# Designing an antibody Fv against an ArnR1-like domain

The target is an ArnR1-like winged helix-turn-helix domain-containing protein from Nitrososphaerota.

Target sequence: MKNRSEIEIMAAILNAAVSNWEYKTTIMINAGVSHSQLTRYLMTAVDRKLMEYSEITGLYRTAEPGLIFIKKHEEMCRIFPAISDLPEVSHTNNYVVNESLSE

Starting Fv, each chain numbered sequentially: VH: EVKLEESGGGLVQPGRSMKLSCVASGFTFSAAILNWVRQSPEKGLEWIAQIIKTVKKIETYYSDSVKGRFTISRDDSKSSVYLQMKNLRSEDMGIYYCTWTTKKSDNWGQGTSVTVSS VL: DVVMTQTPLSLPVSLGDQASISCRSSQSLVSGDEETNIHWYLQKPGQSPKLLIHRISNRASGVPDRFSGSGSGTDFTLKISRVEAEDLGVYFCSQLSPGSTTFGGGTKLELK

A model of the two together, with the target as the first chain:
Amino acid sequence: MKNRSEIEIMAAILNAAVSNWEYKTTIMINAGVSHSQLTRYLMTAVDRKLMEYSEITGLYRTAEPGLIFIKKHEEMCRIFPAISDLPEVSHTNNYVVNESLSE
Amino acid sequence: EVKLEESGGGLVQPGRSMKLSCVASGFTFSAAILNWVRQSPEKGLEWIAQIIKTVKKIETYYSDSVKGRFTISRDDSKSSVYLQMKNLRSEDMGIYYCTWTTKKSDNWGQGTSVTVSS
Amino acid sequence: DVVMTQTPLSLPVSLGDQASISCRSSQSLVSGDEETNIHWYLQKPGQSPKLLIHRISNRASGVPDRFSGSGSGTDFTLKISRVEAEDLGVYFCSQLSPGSTTFGGGTKLELK
């Protein structure tokens, strides 16, 4: 799977600025996102109070609601491990369950 | 809005210690980037120390001229930042400002004077 | 460490003159144009510095539009289109980043 989910991308962006105020480009590099993805996700993160932006310094930091977002994502990943390790063929798991001979 | 008030300056002999305080009034103290900056006729404005609180930890930074001698700290319950200065030297003399950079403003106190005289 | 060099050290003017103050960094400060943390301050006699311009060209709240900032790479400029008496004082440029902040030596704007 080439693409991360929106939740995975947001968590990566938020994780990049939990330990300091960070430049946009530092967040882009550390989260492994394109410039266009970064722009959309940063705007959303600030709008939803997951991150803060300083007009004075041009820096971003993850806010408390963003830390909560990260922790909930980590909990979900422990319960349901990342699907990205699954082969494309096995994505028929919903259909396999429904069309399974064990029905 | 934000107001900053420094205190604790005065006359001190070389080799001695002094602690500066800065009290902020109004608000989301934890979100700001906090600095100490000193001003002297010889060096102009000189950044001294910075403290940043994030959701994970507190980061501190020091100029090379004070590293190992000065310690910046914060007390969020008192909306205060401190500068502990040890082993003071004549080159540490000056007016010390605390600064508070928020999302929309950059605020400076009035300063407190530190005189180092033998 | 980045060294910020201001010129001139003293700038005598008449009221109504255009003034131009230069600031040069020892290293390129580009992380992207939006992310260059070059700021300008005015310190009037007996006062602490006050922010005029942040991130090269953005005027702080309440700063008149006769103040403008520009520059890129290592060279930055503050211009005052028409100097007024309230503009007199010492101007400082600075580079501000987490863990790294430096100031220029100052430029005194004064009447001839």
């Amino acid at each position: 799977m080439k693409n991360r989910s929106e939740i995975e991308i947001m968590a990566a962006i938020l994780n990049a600025a939990v330990s300091n105020w960070e430049y946009k480009t530092t967040i882009m590099i550390n989260a492994g996102v394109s410039h266009s993805q970064l722009t959309r996700y940063l705007m959303t993160a600030v709008d939803r109070k997951l991150m803060e932006y300083s007009e004075i310094t041009g820096l971003y930091r993850t806010a408390e609601p963003g830390l909560i977002f990260i922790k909930k994502h980590e909990e979900m990943c422990r319960i349901f491990p990342a699907i990205s390790d699954l082969p494309e063929v096995s994505h028929t798991n919903n259909y396999v369950v429904n069309e399974s001979l064990s029905e | 809005e934000v107001k900053l008030e420094e205190s604790g300056g005065g006359l001190v002999q070389p080799g001695r210690s002094m602690k500066l305080s800065c009290v902020a009034s109004g608000f989301t103290f934890s979100a700001a980037i906090l600095n100490w900056v000193r001003q002297s006729p010889e060096k102009g404005l000189e950044w001294i120390a910075q403290i940043i609180k994030t959701v994970k930890k507190i980061e501190t930074y020091y100029s090379d001229s004070v590293k190992g001698r000065f310690t910046i700290s914060r007390d969020d319950s008192k909306s205060s930042v401190y500068l502990q200065m040890k082993n003071l030297r004549s080159e540490d003399m000056g007016i010390y400002y605390c600064t508070w950079t928020t999302k929309k403003s950059d605020n400076w106190g009035q300063g407190t004077s530190v005189t180092v005289s033998s | 460490d980045v060294v910020m060099t201001q010129t001139p050290l003293s700038l005598p003017v008449s009221l109504g003159d255009q003034a131009s103050i230069s600031c040069r960094s020892s290293q390129s400060l580009v992380s992207g144009d939006e992310e260059t943390n070059i700021h300008w301050y005015l310190q009037k006699p007996g006062q602490s510095p006050k922010l005029l311009i942040h991130r090269i060209s953005n005027r702080a709240s309440g700063v008149p539009d006769r103040f403008s900032g520009s520059g890129s790479g290592t060279d930055f400029t503050l211009k005052i289109s028409r100097v007024e008496a309230e503009d007199l004082g010492v101007y400082f440029c600075s580079q501000l980043s987490p863990g790294s902040t430096t100031f220029g030596g100052g430029t005194k704007l004064e009447l001839k």

All structures and binding effects here are computed predictions, not measurements.

## Mutant 1

Heavy-chain T54 hydrogen-bonds to target V18's backbone and packs against S19 and N20; heavy-chain D106 grazes target I56. What do T54Y and D106V do?

Result: Predicted affinity is about the same, so the starting design stays. In a different pose, the tyrosine lies against target W21 and the valine makes no lasting contact.

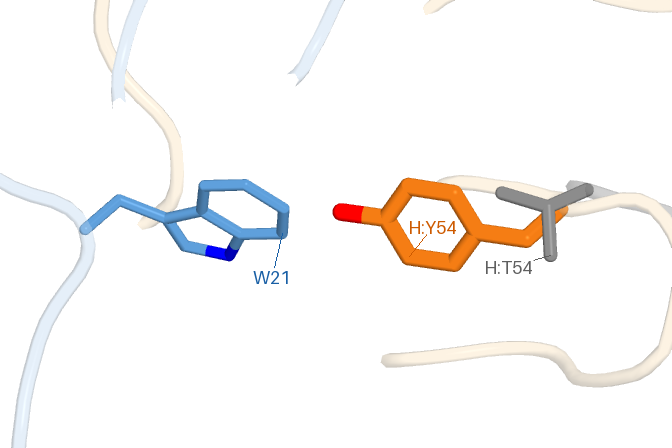
Heavy-chain T54Y by target W21, with the old side chain gray, the new orange and the target blue. Throughout, dashed lines are the polar contacts of just the one model drawn; the text goes by what most predictions agree on, which may be fewer bonds.

## Mutant 2

Heavy-chain A31 brushes target W21, E52 and R61, heavy-chain E59 grazes target S19, and light-chain S31 hydrogen-bonds to target T25. What follows from A31P, E59D and S31N?

Result: It scores about level with the start and is set aside. All three new residues touch only lightly, suggesting that the serine's bond is dispensable.

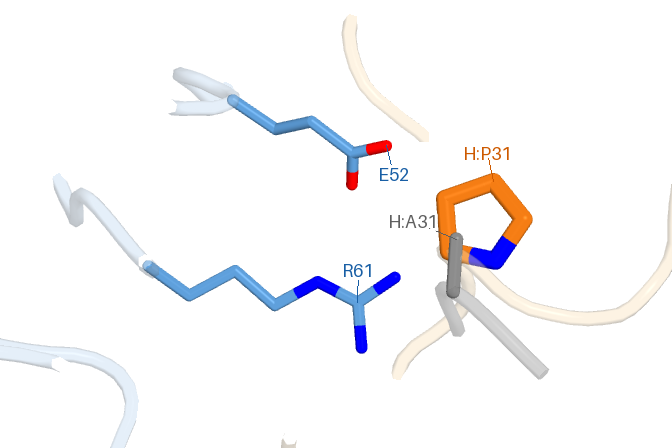
Heavy-chain A31P by target E52 and R61.

## Mutant 3

Light-chain R55 hydrogen-bonds to target E55's backbone and lies along I56 to G58; light-chain S97 skims target Y23. What about R55T and S97V, with heavy-chain T54N beside target V18?

Result: Predicted affinity is lower, and no reliable pose emerges. Threonine may be too short to replace the arginine.

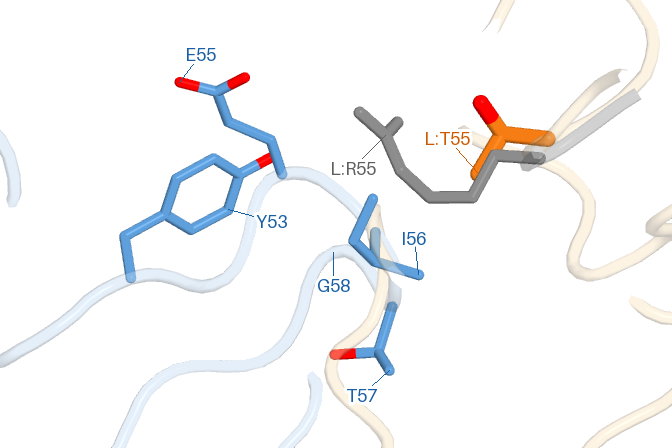
Light-chain R55T by target E55 to G58.

## Mutant 4

Light-chain E35 rests against target Y23, and heavy-chain A31 touches only lightly. How do E35V and A31V fare?

Result: The mutant scores below the start. Its pose is uncertain, so contacts cannot say why.

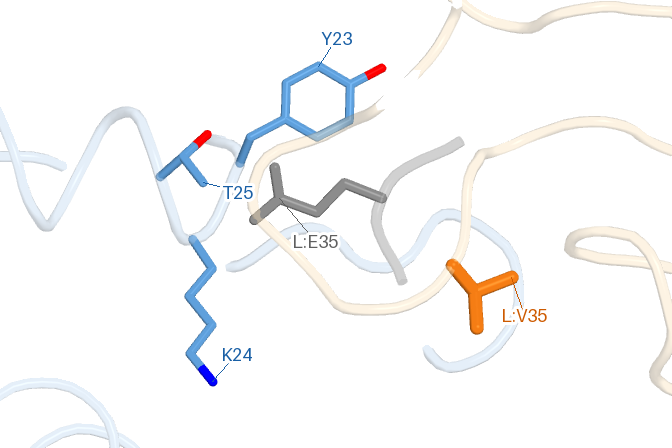
Light-chain E35V by target Y23 to T25.

## Mutant 5

Heavy-chain K103 packs against target E52 and Y53 and pairs backbones with E55; heavy-chain K56 meets target V18. What happens with K103S and K56L, plus heavy-chain A31Y near target R61?

Result: The combination is predicted to improve binding and becomes the best design so far. Serine keeps the backbone pairing and hydrogen-bonds to target E52. Leucine covers the hydrophobic target V18 and L67, while tyrosine packs against target R61 and hydrogen-bonds to E64. Any of the three may contribute.

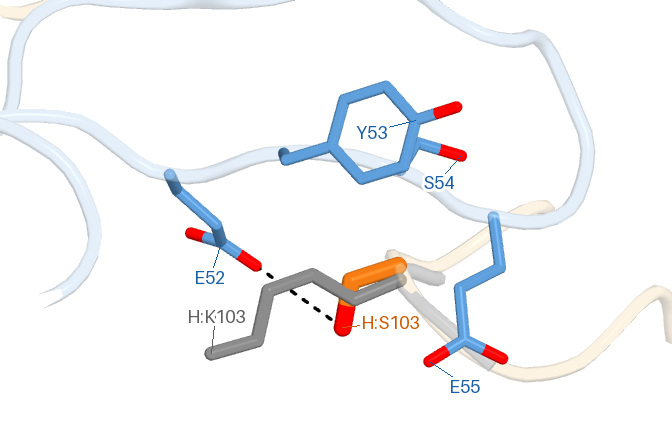
Heavy-chain K103S by target E52 to E55.

## Mutant 6

Light-chain E35 now hydrogen-bonds to target K24 and T25, and light-chain H54 to target E55's backbone. What do E35F and H54M do alongside heavy-chain L56N, at target V18 and L67?

Result: Predicted affinity is far lower, with no dependable pose. Removing two polar side chains while making a hydrophobic contact polar probably mismatches the surface.

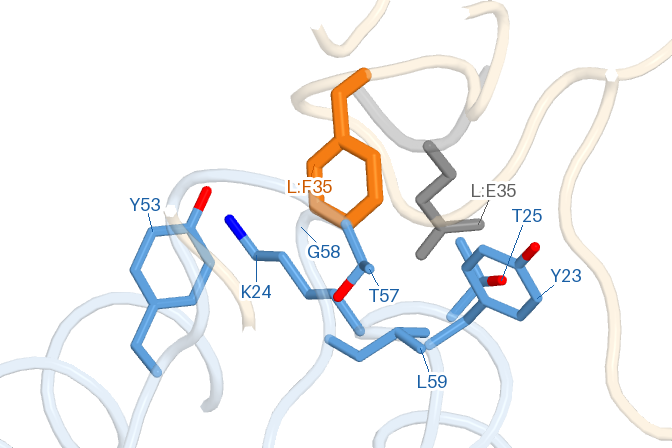
Light-chain E35F by target Y23 to T25.

## Mutant 7

Heavy-chain T54 and L56 both contact target V18, and the backbone of heavy-chain T102 hydrogen-bonds to target S54. What comes of T54S, L56F and T102L?

Result: This scores far below the best design so far and cannot be placed confidently. Crowding by the two larger side chains is one possibility.

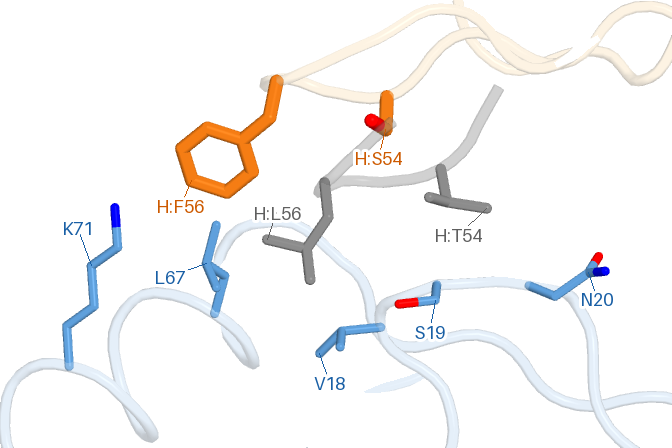
Heavy-chain T54S and L56F by target V18 to N20 and L67.

## Mutant 8

Light-chain L96 sits against target T57, and heavy-chain D106 grazes target I56. Do L96F and D106E matter?

Result: Predicted affinity is higher, and both changes carry forward. The contact partners are unchanged and do not explain the gain, though the ring may fit target T57 more snugly.

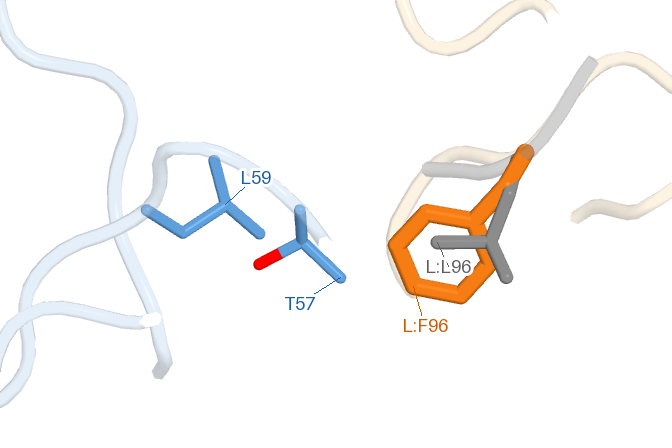
Light-chain L96F by target T57 and L59.

## Mutant 9

Heavy-chain S103 hydrogen-bonds to target E52 and E55; heavy-chain F29 and S30 lack lasting target contacts. What about F29S, S30D and S103K?

Result: They are predicted to impair binding greatly. Lysine only skims target E55 and I56, and heavy-chain Y31 and T54 lose their hydrogen bonds, suggesting a widespread disturbance.

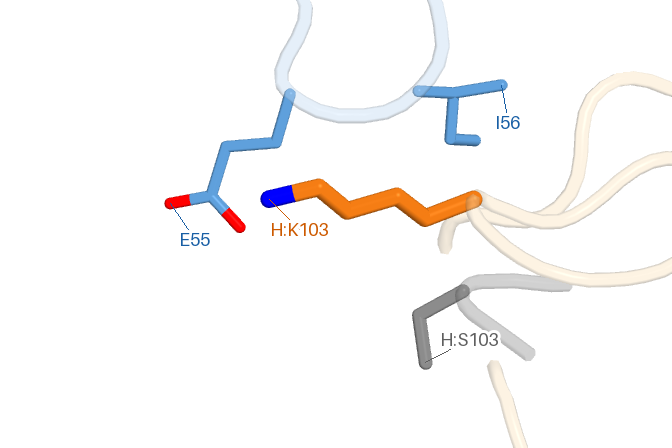
Heavy-chain S103K by target E55 and I56.

## Mutant 10

Light-chain T36 has no stable target partner. What if T36A accompanies heavy-chain S103K, at the contact with target E52?

Result: The pair scores below the best design so far. The pose shifts, alanine brushes target Y23, and lysine makes only faint contact. Heavy-chain Y31 loses target R61 and E64, and new contacts elsewhere apparently do not compensate.

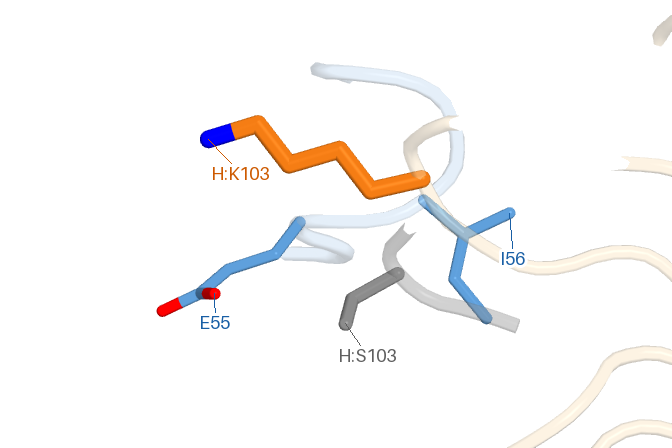
Heavy-chain S103K near target E55 and I56.

## Mutant 11

Neither heavy-chain F29 nor light-chain I38 steadily touches the target. What do F29S and I38L do?

Result: Predicted affinity is essentially unchanged, and neither is kept. Both positions remain out of steady contact, which may explain the tolerance.

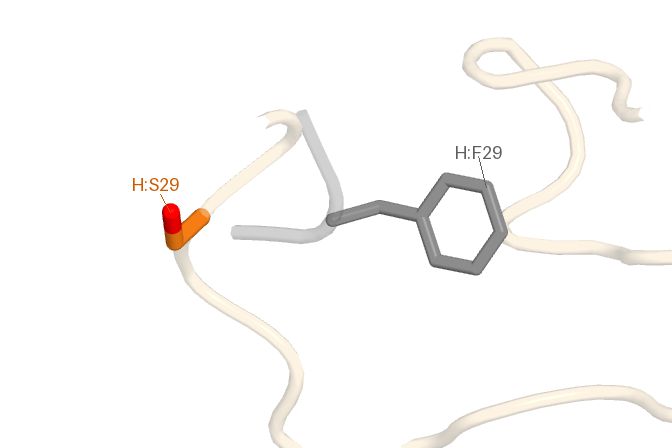
Heavy-chain F29S, with no target residue close enough to draw.

## Mutant 12

What happens with just heavy-chain S30D, outside the contacts, and S103K, replacing the serine bonded to target E52?

Result: Predicted affinity is much lower, so the drop in mutant 9 does not require heavy-chain F29S. Lysine packs against target E55 without the serine's hydrogen bonds, and heavy-chain Y31 loses its bond to target E64, both plausible costs.

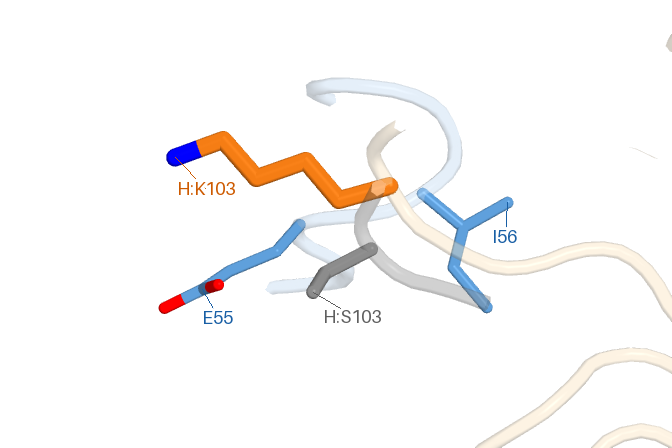
Heavy-chain S103K beside target E55 and I56.

## Mutant 13

Light-chain P98 packs against target Y23 and L59. How does P98V fare with the noncontacting light-chain I38L and with heavy-chain S103K at target E52?

Result: It scores far below the best design so far. The pose differs, with valine against target W21 and lysine hardly engaged, perhaps because the serine helps anchor the Fv.

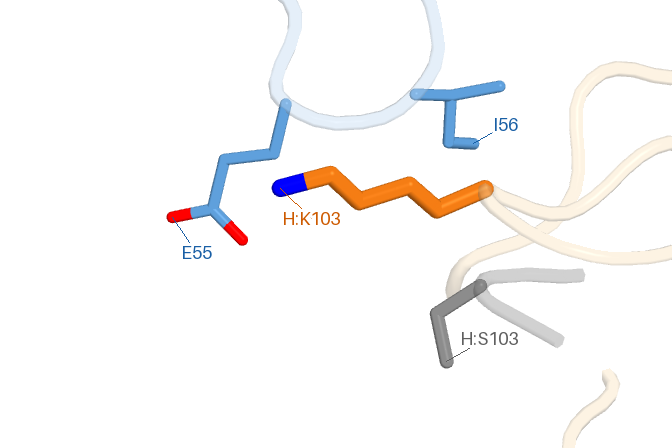
Heavy-chain S103K with target E55 and I56.

## Mutant 14

Heavy-chain I52 lightly touches target N20 and W21, and heavy-chain S103 bonds to target E52. What follows from I52G and S103K?

Result: The pair is predicted to impair binding severely. Lysine retains the backbone pairing with target E55 but not the bond to E52, and heavy-chain Y31 and T54 lose their existing hydrogen bonds. Backbone pairing alone seems insufficient.

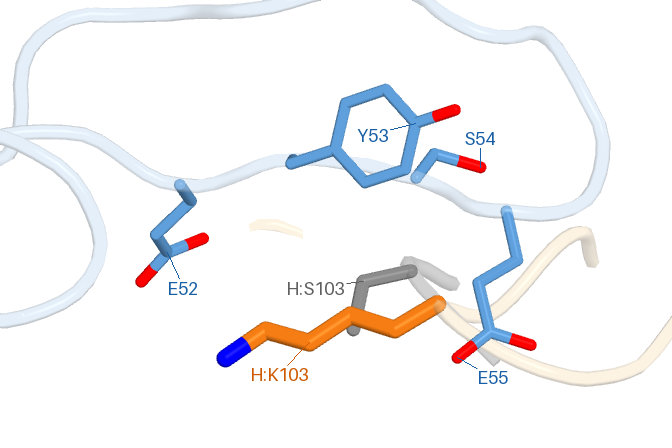
Heavy-chain S103K by target E52 to E55.

## Mutant 15

Heavy-chain I58 makes no lasting target contact. What if I58T joins heavy-chain S103K, at target E52, and light-chain P98V, at target Y23 and L59?

Result: Predicted affinity is far lower. In another pose, lysine forms a salt bridge with target E55, and valine meets target W21, T57 and L59. The charge pair apparently cannot replace the earlier arrangement.

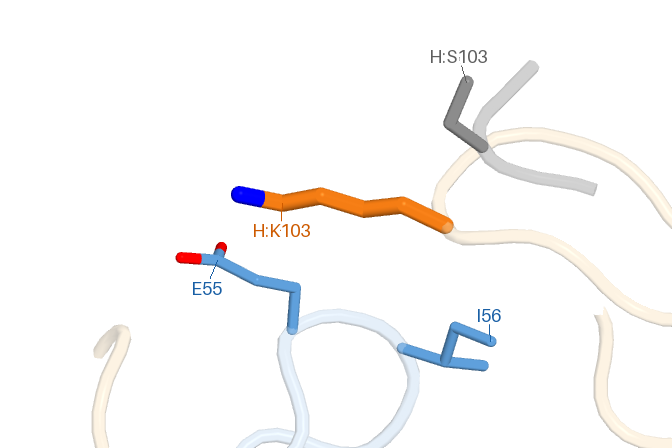
Heavy-chain S103K alongside target E55 and I56.

## Mutant 16

Heavy-chain Y31 contacts target R61 and E64, heavy-chain L56 covers target V18 and L67, and light-chain R55 hydrogen-bonds to target Y53 and E55. What about Y31W, L56W and R55S?

Result: The mutant scores far below the best design so far, without a trustworthy pose. The tryptophans may be too bulky, or the serine too short.

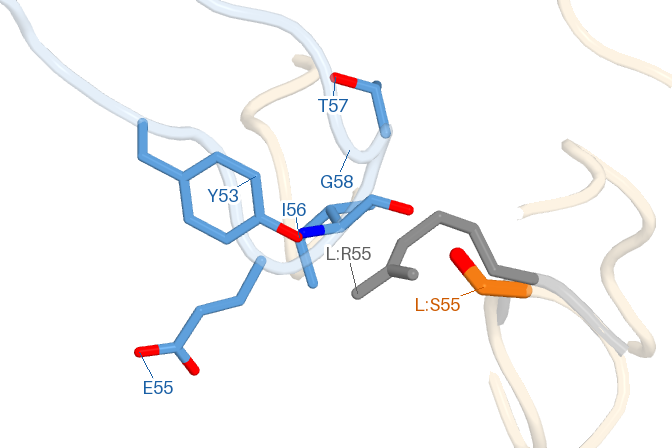
Light-chain R55S by target Y53 and E55 to G58.

## Mutant 17

Heavy-chain L56 rests on target V18 and L67, light-chain P98 on target Y23 and L59, and heavy-chain S30 has no steady partner. What do L56V, P98V and S30D do?

Result: This scores above the best design so far and replaces it. Heavy-chain V56 keeps both partners and adds target S19, while light-chain V98 touches only lightly. Heavy-chain I52 now packs against target W21, and light-chain N37 hydrogen-bonds to target Y23, so the gain may be spread across the interface.

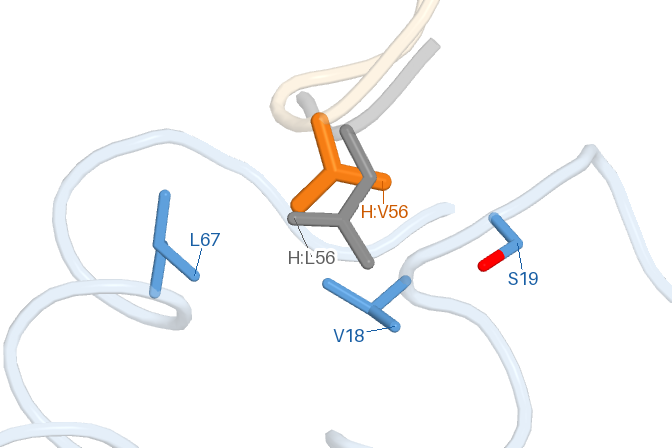
Heavy-chain L56V by target V18, S19 and L67.

## Mutant 18

Heavy-chain I33 and T101 pack against target W21 and I56 respectively; heavy-chain E59 skims target S19 and N20. What comes of I33T, T101G and E59D?

Result: Predicted affinity is much lower. Threonine hydrogen-bonds to target W21 and aspartate grazes S19, but glycine loses target I56 and heavy-chain S103 loses target E52. The losses probably outweigh the new contacts.

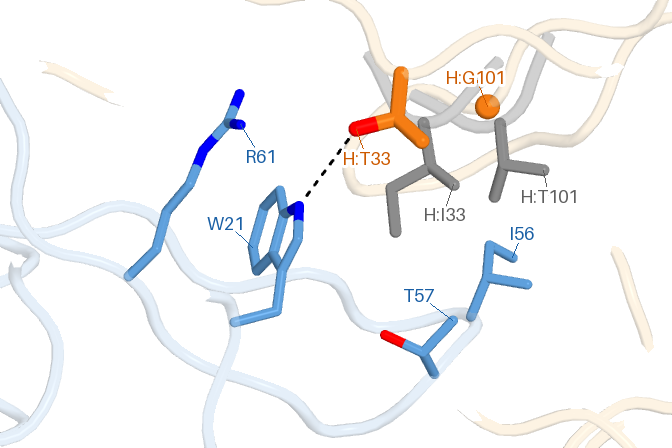
Heavy-chain I33T and T101G by target W21, I56, T57 and R61.

## What the target wants

Mutant 17 is the overall best and scores far above the start. It carries heavy-chain S30D, A31Y, K56V, K103S and D106E, with light-chain L96F and P98V.

Final Fv: VH: EVKLEESGGGLVQPGRSMKLSCVASGFTFDYAILNWVRQSPEKGLEWIAQIIKTVVKIETYYSDSVKGRFTISRDDSKSSVYLQMKNLRSEDMGIYYCTWTTSKSENWGQGTSVTVSS VL: DVVMTQTPLSLPVSLGDQASISCRSSQSLVSGDEETNIHWYLQKPGQSPKLLIHRISNRASGVPDRFSGSGSGTDFTLKISRVEAEDLGVYFCSQFSVGSTTFGGGTKLELK

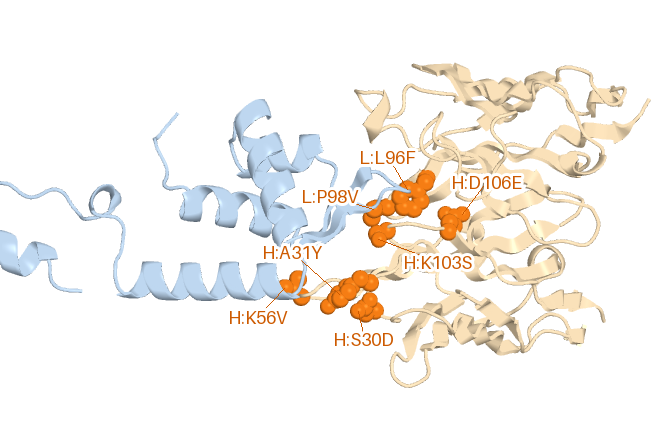
The final complex, with the target pale blue, the binder pale orange and changed side chains as orange spheres.

The predictions favor a small hydrogen-bonding residue, serine, at heavy-chain 103, facing target E52 and pairing backbones with E55. Every return to lysine scores lower, though always alongside other changes. They also favor tyrosine at heavy-chain 31 against target R61 and E64, and leucine or valine at heavy-chain 56 against target V18 and L67. Heavy-chain I33, T54 and T101 hold target W21, V18 and I56 respectively.

The favored light-chain residues are polar E35, N37, H54 and R55, which hydrogen-bond around target Y23 to T25 and Y53 to T57, and aromatic F96 against target T57.

Although no change is tested alone, the predictions argue against lysine at heavy-chain 103, aromatic or polar residues at heavy-chain 56, hydrophobic replacements for light-chain E35, and shortening light-chain R55.